Engineer: The target is a KTSC domain-containing protein from Rhodococcus: MHLTPIRSRNVRAVGYHPGSRTLAVAFHSGGTYEYYDVAQVLFDELTNSVPRPWTRVGAAVKRHGCAPIRASLR

The starting antibody Fv, numbered sequentially along each chain, is: VH: QVQLVQSGPEVKKPGASVKVSCKASGYTITDHATSWVRQAPGQGLEWLGWIDAKIGDINYAQKFQGRVTMTTDTSTSTASMELRSLRSDDTAVYYCARNGPEDDDDPKFANRNYFDPWGQGTLVTVSS VL: DIQMTQSPVSLSASVGDRVTITCRASQSIYKFLNWYQQKPGRAPKLLIYYASKLHTGGPSRFSGRGSETEFSLTISSLQPEDFATYYCQQALRSPLTFGQGTKLEIK

The predicted pose of the binder on its target:
């Protein structure tokens, strides 16, 4: 899964796999997490260059089950 | 008080469809996903899917994909679930339930795929 | 799909007893596990979420523990109103699946 840098105080980069509906979030504080069953629209909101992406949709993302990942970045 | 009130019982023949409604009060229906769960007589609980009307996200259990449609009418605060091509083993009590709010204690995750509250349930009987 | 297996399927106990019900997941669900109580003819009621967090207003005699694949619900001193069926539910990923239930009966 490819991670795209974004402008956020909390989040360094995000990636999305549409087939599995899985969102990866790399935090500035460290760690990368996969969030499951995430709608494409949440990834689009994180990457649309509108300010404060995590403030706008972070709560919605955090509702999903998640797991830490050993980064397999491409 | 947060409450979910469902439509009354239904009796259907095999091959028919049923639509169960669920009216939410005491909260804004678009602030939470709504799930549907069924329980066949004397059996356990089976999740059918959720709808998150705010973001337009619908997630059906694979078993029901193609037979189920979930909708929300925000003007009436009502969620609905339609199950098509009914079979006798679809006889069950159908519940709507509100997916839980997020936990803000953790900056990274606050998984709330839990159900609180539940509607009172709607018995759907499918018999020839 | 993540399969949830409860043990025992039923048990009998007396008021005042300490009871433990277990739940096993077919793969790691970390702490994404909830517990529900259901009385006959009633909707399920949330007791415990995130493995160990007591739902607001729930009786303190209920506690949950576990992580990964093994979880338990403990009732420290049974009360008459605790005789019900209990379900665990995994909350990690869809389909959201339940254990088969544990029926707790009065002895």

Analyst: All structures and effects here come from comparing computer predictions, not from measurements.

Engineer: What does VH p.Glu102Asp do?

Analyst: This CDR-H3 glutamate rests against target Ala59. Predicted affinity is essentially unchanged, so the swap is dropped. Aspartate keeps that contact and adds a salt bridge to target Arg63, apparently for no net benefit.

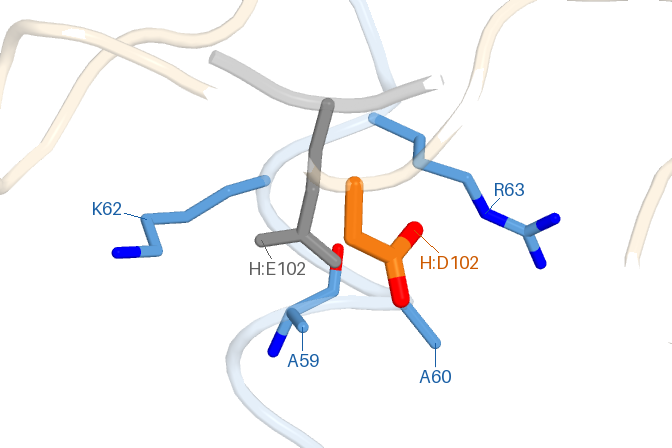
VH p.Glu102Asp near target Ala59 and Arg63, with the old side chain gray, the new one orange and target residues blue. In every panel, a dashed line is a polar contact in that particular model; the discussion ignores those that don't recur across predictions.

Engineer: What about VH p.Ile29Phe + VH p.Lys108Pro + VL p.Tyr30Arg?

Analyst: VH Ile29 in CDR-H1 has no stable target contact. VH Lys108 in CDR-H3 touches target Phe27 and Tyr33, and its backbone hydrogen-bonds to Tyr35. VL Tyr30 in CDR-L1 meets target Ala67 and Pro68. Computed binding goes down sharply, and the starting design stays. No reliable pose emerges, leaving the cause unclear.

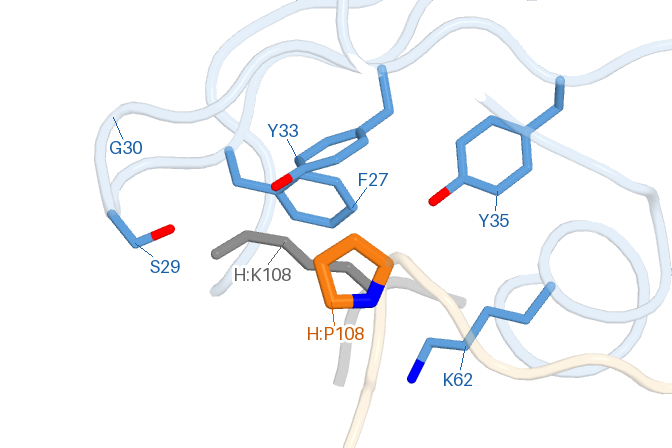
VH p.Lys108Pro with target Phe27, Tyr33 and Tyr35.

Engineer: And VH p.Ala110Trp + VL p.Arg93Lys + VL p.Ser94Tyr?

Analyst: VH Ala110 in CDR-H3 shares a backbone hydrogen bond with target Lys62. In CDR-L3, VL Arg93 lies against target Tyr36 and VL Ser94 hydrogen-bonds to target Asp37. Predicted affinity is far lower. The pose is too uncertain to interpret, and no single swap can be blamed.

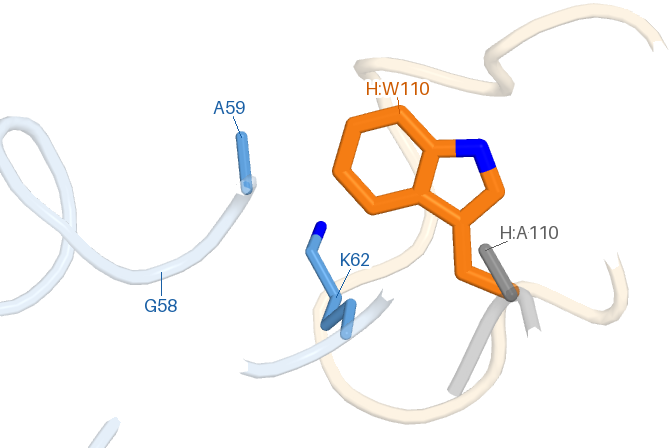
VH p.Ala110Trp with target Ala59 and Lys62.

Engineer: How does VH p.Phe109Trp fare?

Analyst: This CDR-H3 phenylalanine touches target Cys66. The predicted effect is negative. Tryptophan reaches target Tyr33 as well as Cys66, so the contacts don't explain the decline.

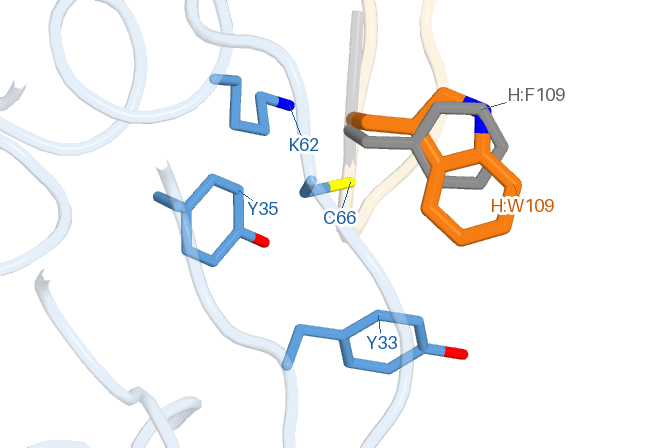
VH p.Phe109Trp with target Tyr33 and Cys66.

Engineer: What happens with VH p.Glu102Phe?

Analyst: It replaces the glutamate beside target Ala59. Computed binding holds about level, and the starting design stays. Phenylalanine finds no lasting contact, suggesting that this position contributes little here.

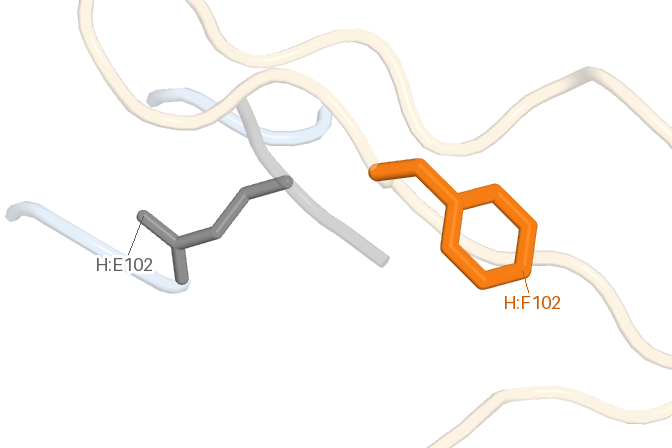
VH p.Glu102Phe, with the old binder overlaid on the new pose.

Engineer: What about VH p.Asp57Tyr + VH p.Lys108Pro + VL p.Tyr30Arg?

Analyst: VH Asp57 in CDR-H2 forms a salt bridge with target Arg21 and touches Ala39. VH Lys108 meets target Phe27, Tyr33 and Tyr35, and VL Tyr30 meets target Ala67 and Pro68. Predicted affinity increases, making this the best design so far.

The pose shifts. VH Tyr57 lies against target Ala39, Val41, Leu42, Ala60 and His64, hydrogen-bonding to His64 and the Ala39 backbone. VL Arg30 bonds to the target's Cys66 backbone and touches Ala67, while VH Pro108 has no stable contact. VH Trp50 moves from target Asp37 to Arg63 and His64. Tyrosine plausibly suits that largely nonpolar patch, but this trial cannot separate the swaps.

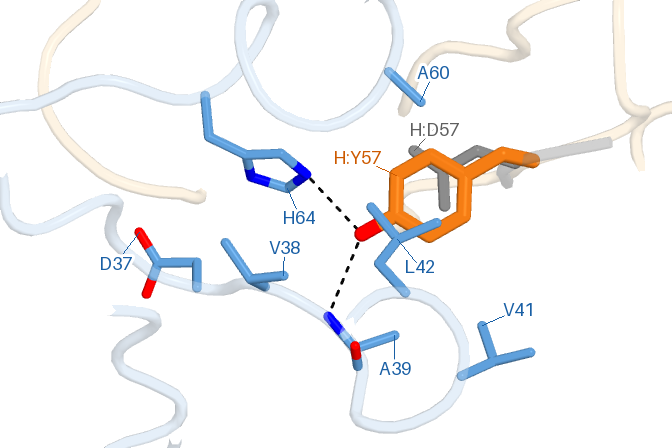
VH p.Asp57Tyr with target Ala39, Leu42 and His64, the old binder overlaid on the new pose.

Engineer: And VL p.Ala91Thr?

Analyst: This CDR-L3 alanine only grazes target Gly65. Computed binding goes up, and the swap is carried forward. Threonine makes the same marginal contact, but VH Ile55, Glu102 and Asp106 gain packing against target Val57, Lys62 and Asn10, respectively. The benefit may be indirect, through how the loops settle.

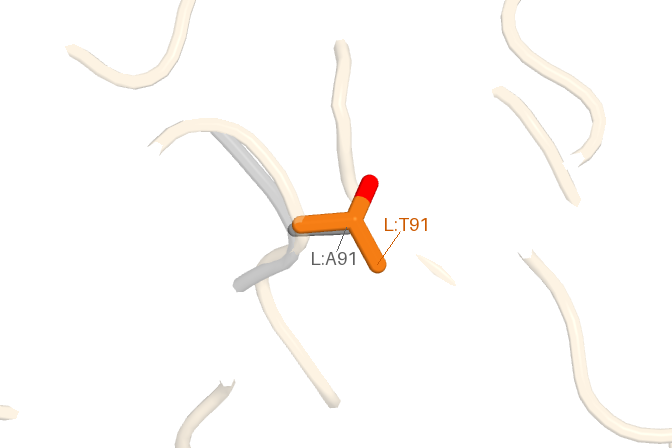
VL p.Ala91Thr, with no target residue close enough to draw.

Engineer: What comes of VH p.Asn59Arg + VH p.Gly100Val + VL p.Arg93Ser?

Analyst: VH Asn59 in CDR-H2 brushes target His64, VH Gly100 in CDR-H3 brushes target Arg63, and VL Arg93 rests on target Tyr36. The predicted effect is strongly negative. VH Arg59 pairs with target Asp37 but sits near the positive Arg21, while the valine and serine make no lasting contact. Charge repulsion and lost packing could both contribute.

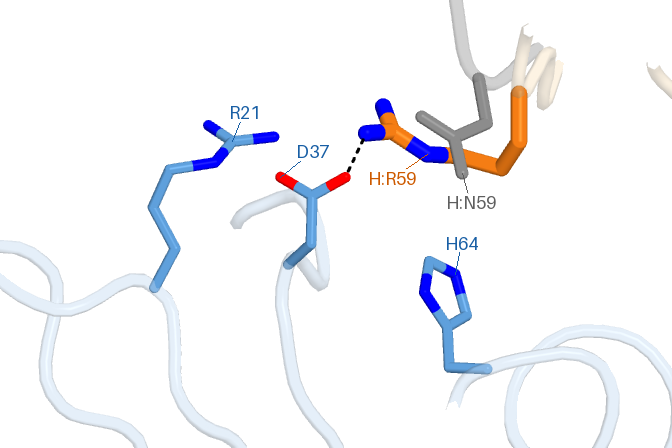
VH p.Asn59Arg with target Arg21, Asp37 and His64.

Engineer: How about VH p.Ala53Pro + VL p.Arg30Tyr + VL p.Thr91Ala?

Analyst: VH Ala53 in CDR-H2 has no stable contact, VL Arg30 engages target Cys66 and Ala67, and VL Thr91 skims target Gly65. Predicted affinity decreases greatly. The proline finds no partner, the alanine still skims Gly65, and the tyrosine keeps Ala67 but loses the Cys66 hydrogen bond. Undoing the two earlier VL swaps may explain this, though proline could also strain its loop.

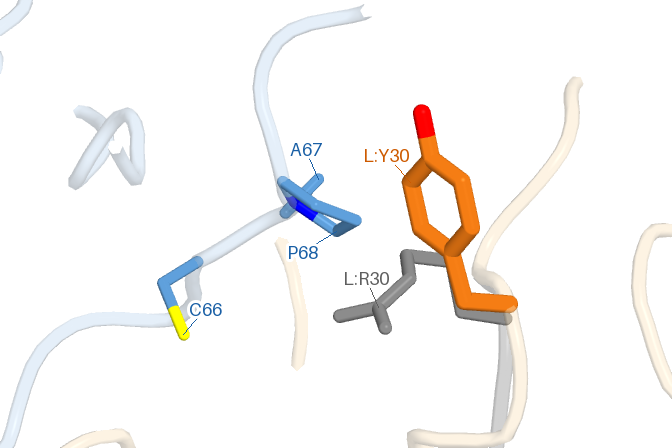
VL p.Arg30Tyr with target Cys66, Ala67 and Pro68.

Engineer: What does VL p.Arg93Ile do?

Analyst: The arginine leans on target Tyr36. Computed binding goes down steeply. Isoleucine keeps that contact, yet VH Asp106 loses contacts with target Asn10, Ser29 and Trp54. Packing alone seems insufficient, and arginine's positive charge near target Asp37 may matter.

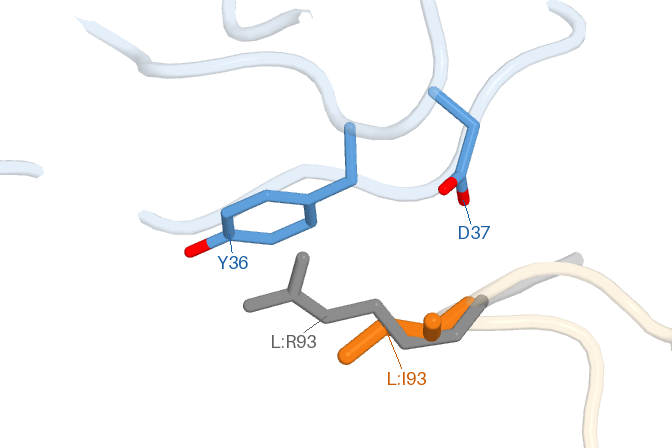
VL p.Arg93Ile with target Tyr36 and Asp37.

Engineer: And VH p.Asp52Ser + VL p.Phe32Tyr + VL p.Arg93Met?

Analyst: VH Asp52 in CDR-H2 forms a salt bridge with target Arg63, VL Phe32 in CDR-L1 covers target Gly65 and Cys66, and VL Arg93 touches target Tyr36. Predicted affinity is much lower. Serine loses the bridge, though VH Glu102 forms one instead. Tyrosine keeps only Gly65, and methionine keeps Tyr36. Losing the arginine may again hurt, but its share is unknown.

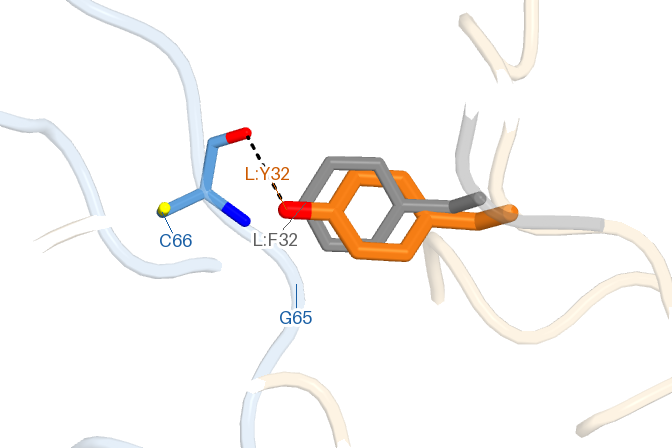
VL p.Phe32Tyr with target Gly65 and Cys66.

Engineer: What happens with VH p.Tyr57Ile?

Analyst: The tyrosine spans target Ala39, Val41, Leu42, Ala60 and His64, with hydrogen bonds to Ala39 and His64. Predicted affinity decreases. Isoleucine touches only Val41 and Leu42, suggesting that a nonpolar side chain needs tyrosine's reach or hydroxyl to use this patch fully.

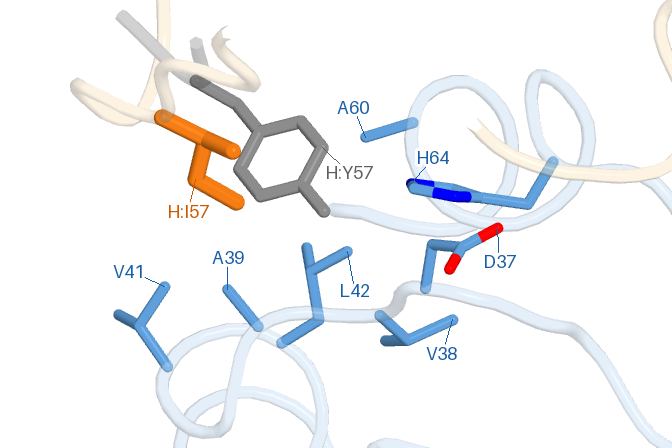
VH p.Tyr57Ile with target Ala39, Val41, Leu42 and His64.

Engineer: How does VL p.Arg30Lys fare?

Analyst: The arginine hydrogen-bonds to the target's Cys66 backbone and rests on Ala67. Here the predicted effect is negative. Lysine keeps the charge but merely grazes Ala67, so arginine's longer reach and hydrogen-bonding group probably matter.

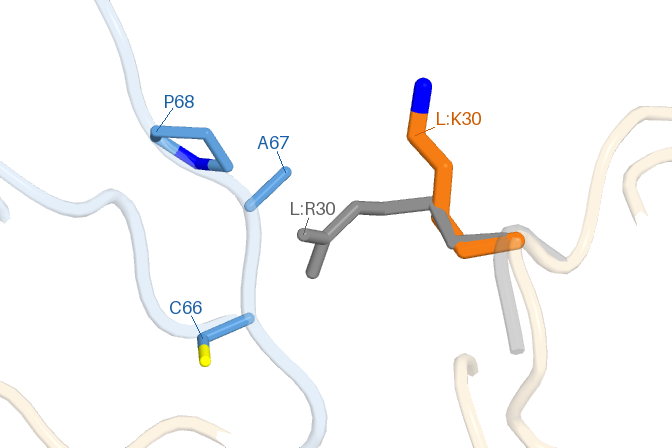
VL p.Arg30Lys with target Cys66 and Ala67.

Engineer: What about VH p.Tyr57Phe + VL p.Arg30Asn + VL p.Phe32Asn?

Analyst: VH Tyr57 bonds to target Ala39 and His64 while covering the nonpolar patch. VL Arg30 and VL Phe32 together cover target Gly65 through Ala67. Computed binding goes down a long way. VH Phe57 touches target Ala39 and His64 without hydrogen bonds. VL Asn30 keeps only target Ala67, while VL Asn32 touches Gly65 and bonds to the Cys66 backbone. The missing hydroxyl and the smaller VL side chains are all possible causes.

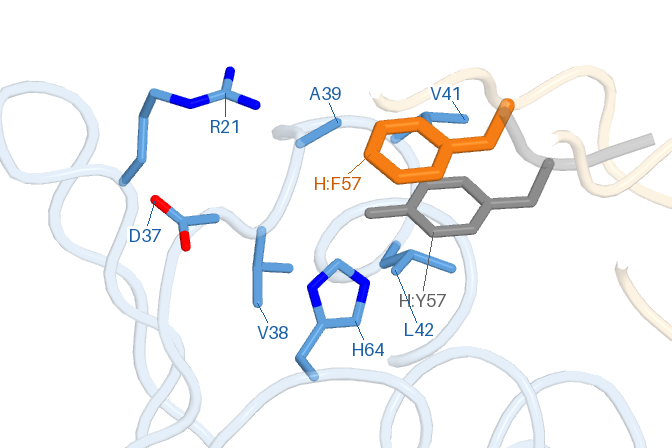
VH p.Tyr57Phe with target Ala39 and His64.

Engineer: And VH p.Asp52Met?

Analyst: The aspartate pairs with target Arg63. Predicted affinity stays about the same, so the swap is not kept. Methionine lies against target Ala59, Ala60 and Arg63, while VH Gly100, Glu102 and Asn113 gain polar contacts with Arg63, perhaps offsetting the lost salt bridge.

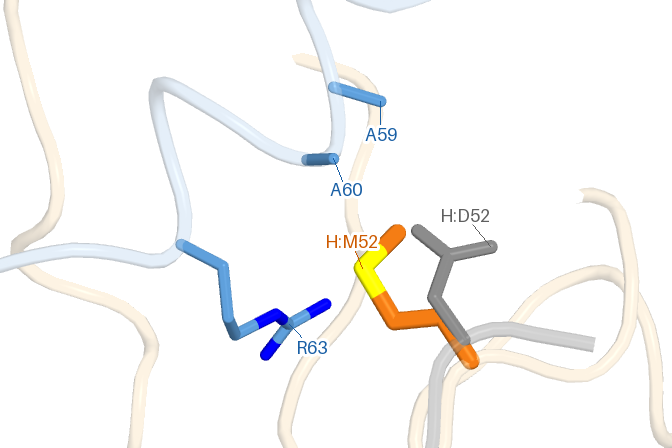
VH p.Asp52Met with target Ala59, Ala60 and Arg63.

Engineer: What does VH p.Tyr57Asp do?

Analyst: It removes the ring that contacts target Ala39, Val41, Leu42, Ala60 and His64. Predicted affinity is far lower. Aspartate retains only Leu42 packing and a hydrogen bond to His64, and a short, charged group probably suits this patch poorly. This lone reversal shows that the tyrosine matters to the best design so far.

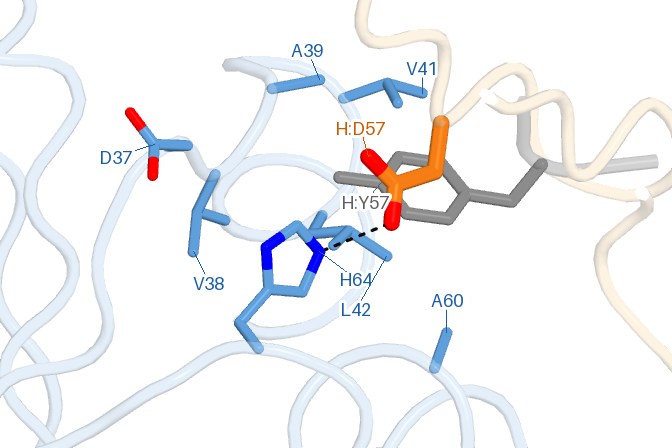
VH p.Tyr57Asp with target Ala39, Leu42 and His64.

Engineer: How about VL p.Ser94Ile?

Analyst: The serine touches target Asp37 and hydrogen-bonds to it through its own backbone. The predicted effect is positive, and the swap is kept. Isoleucine preserves both contacts, and VL Arg93 gains a salt bridge to target Asp37. The branched side chain may steady the loop for that pairing.

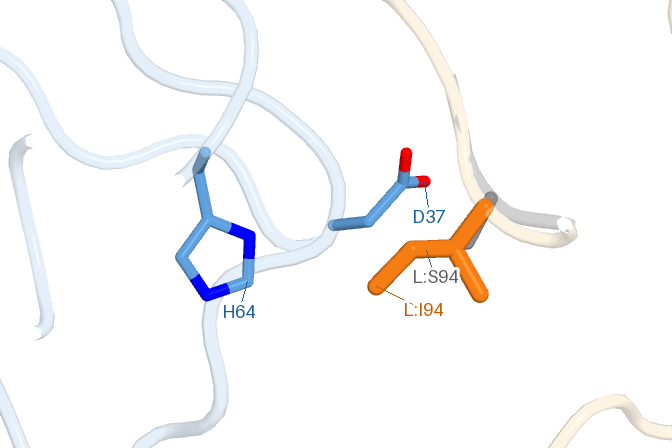
VL p.Ser94Ile with target Asp37 and His64.

Engineer: Which design is best overall?

Analyst: It carries VH p.Asp57Tyr + VH p.Lys108Pro + VL p.Tyr30Arg + VL p.Ala91Thr + VL p.Ser94Ile. Its predicted affinity is far higher than at the start, and its interface is modelled with confidence. Its sequence is: VH: QVQLVQSGPEVKKPGASVKVSCKASGYTITDHATSWVRQAPGQGLEWLGWIDAKIGYINYAQKFQGRVTMTTDTSTSTASMELRSLRSDDTAVYYCARNGPEDDDDPPFANRNYFDPWGQGTLVTVSS VL: DIQMTQSPVSLSASVGDRVTITCRASQSIRKFLNWYQQKPGRAPKLLIYYASKLHTGGPSRFSGRGSETEFSLTISSLQPEDFATYYCQQTLRIPLTFGQGTKLEIK

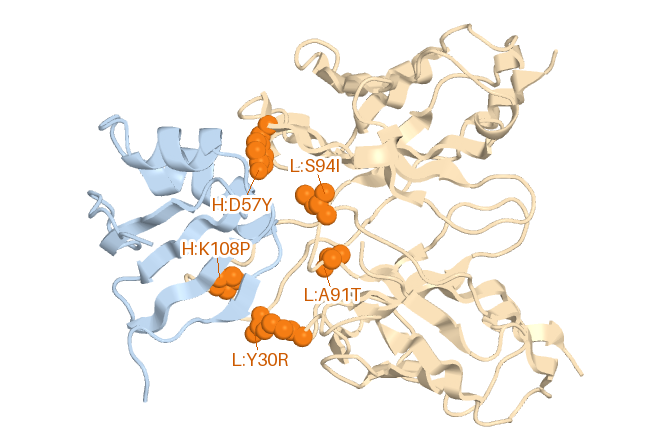
The final complex, with the target pale blue, the binder pale orange and the changed side chains as orange spheres.

Engineer: What does this target want from a binder?

Analyst: The predictions favor tyrosine at VH 57, covering the target's Ala39, Val41 and Leu42 and hydrogen-bonding to Ala39 and His64. They favor arginine at VL 30 for the target's Cys66 backbone, and at VL 93 for its Tyr36 and Asp37. Threonine at VL 91 and isoleucine at VL 94 seem to help indirectly.

In the final model, acidic CDR-H3 residues surround target Lys62, with VH Asp106 also reaching target Asn10 and Trp54. VH Trp50 and VH Asp52 meet target Arg63, although methionine is tolerated at VH 52. VH 102 is also permissive in the starting design, and the separate value of VH Pro108 is unknown.

The predictions disfavor aspartate or isoleucine at VH 57, lysine at VL 30, isoleucine at VL 93 and, in the starting design, tryptophan at VH 109. Every trial that replaces VL Arg93 gives much lower predicted affinity, though only the isoleucine swap is tested alone.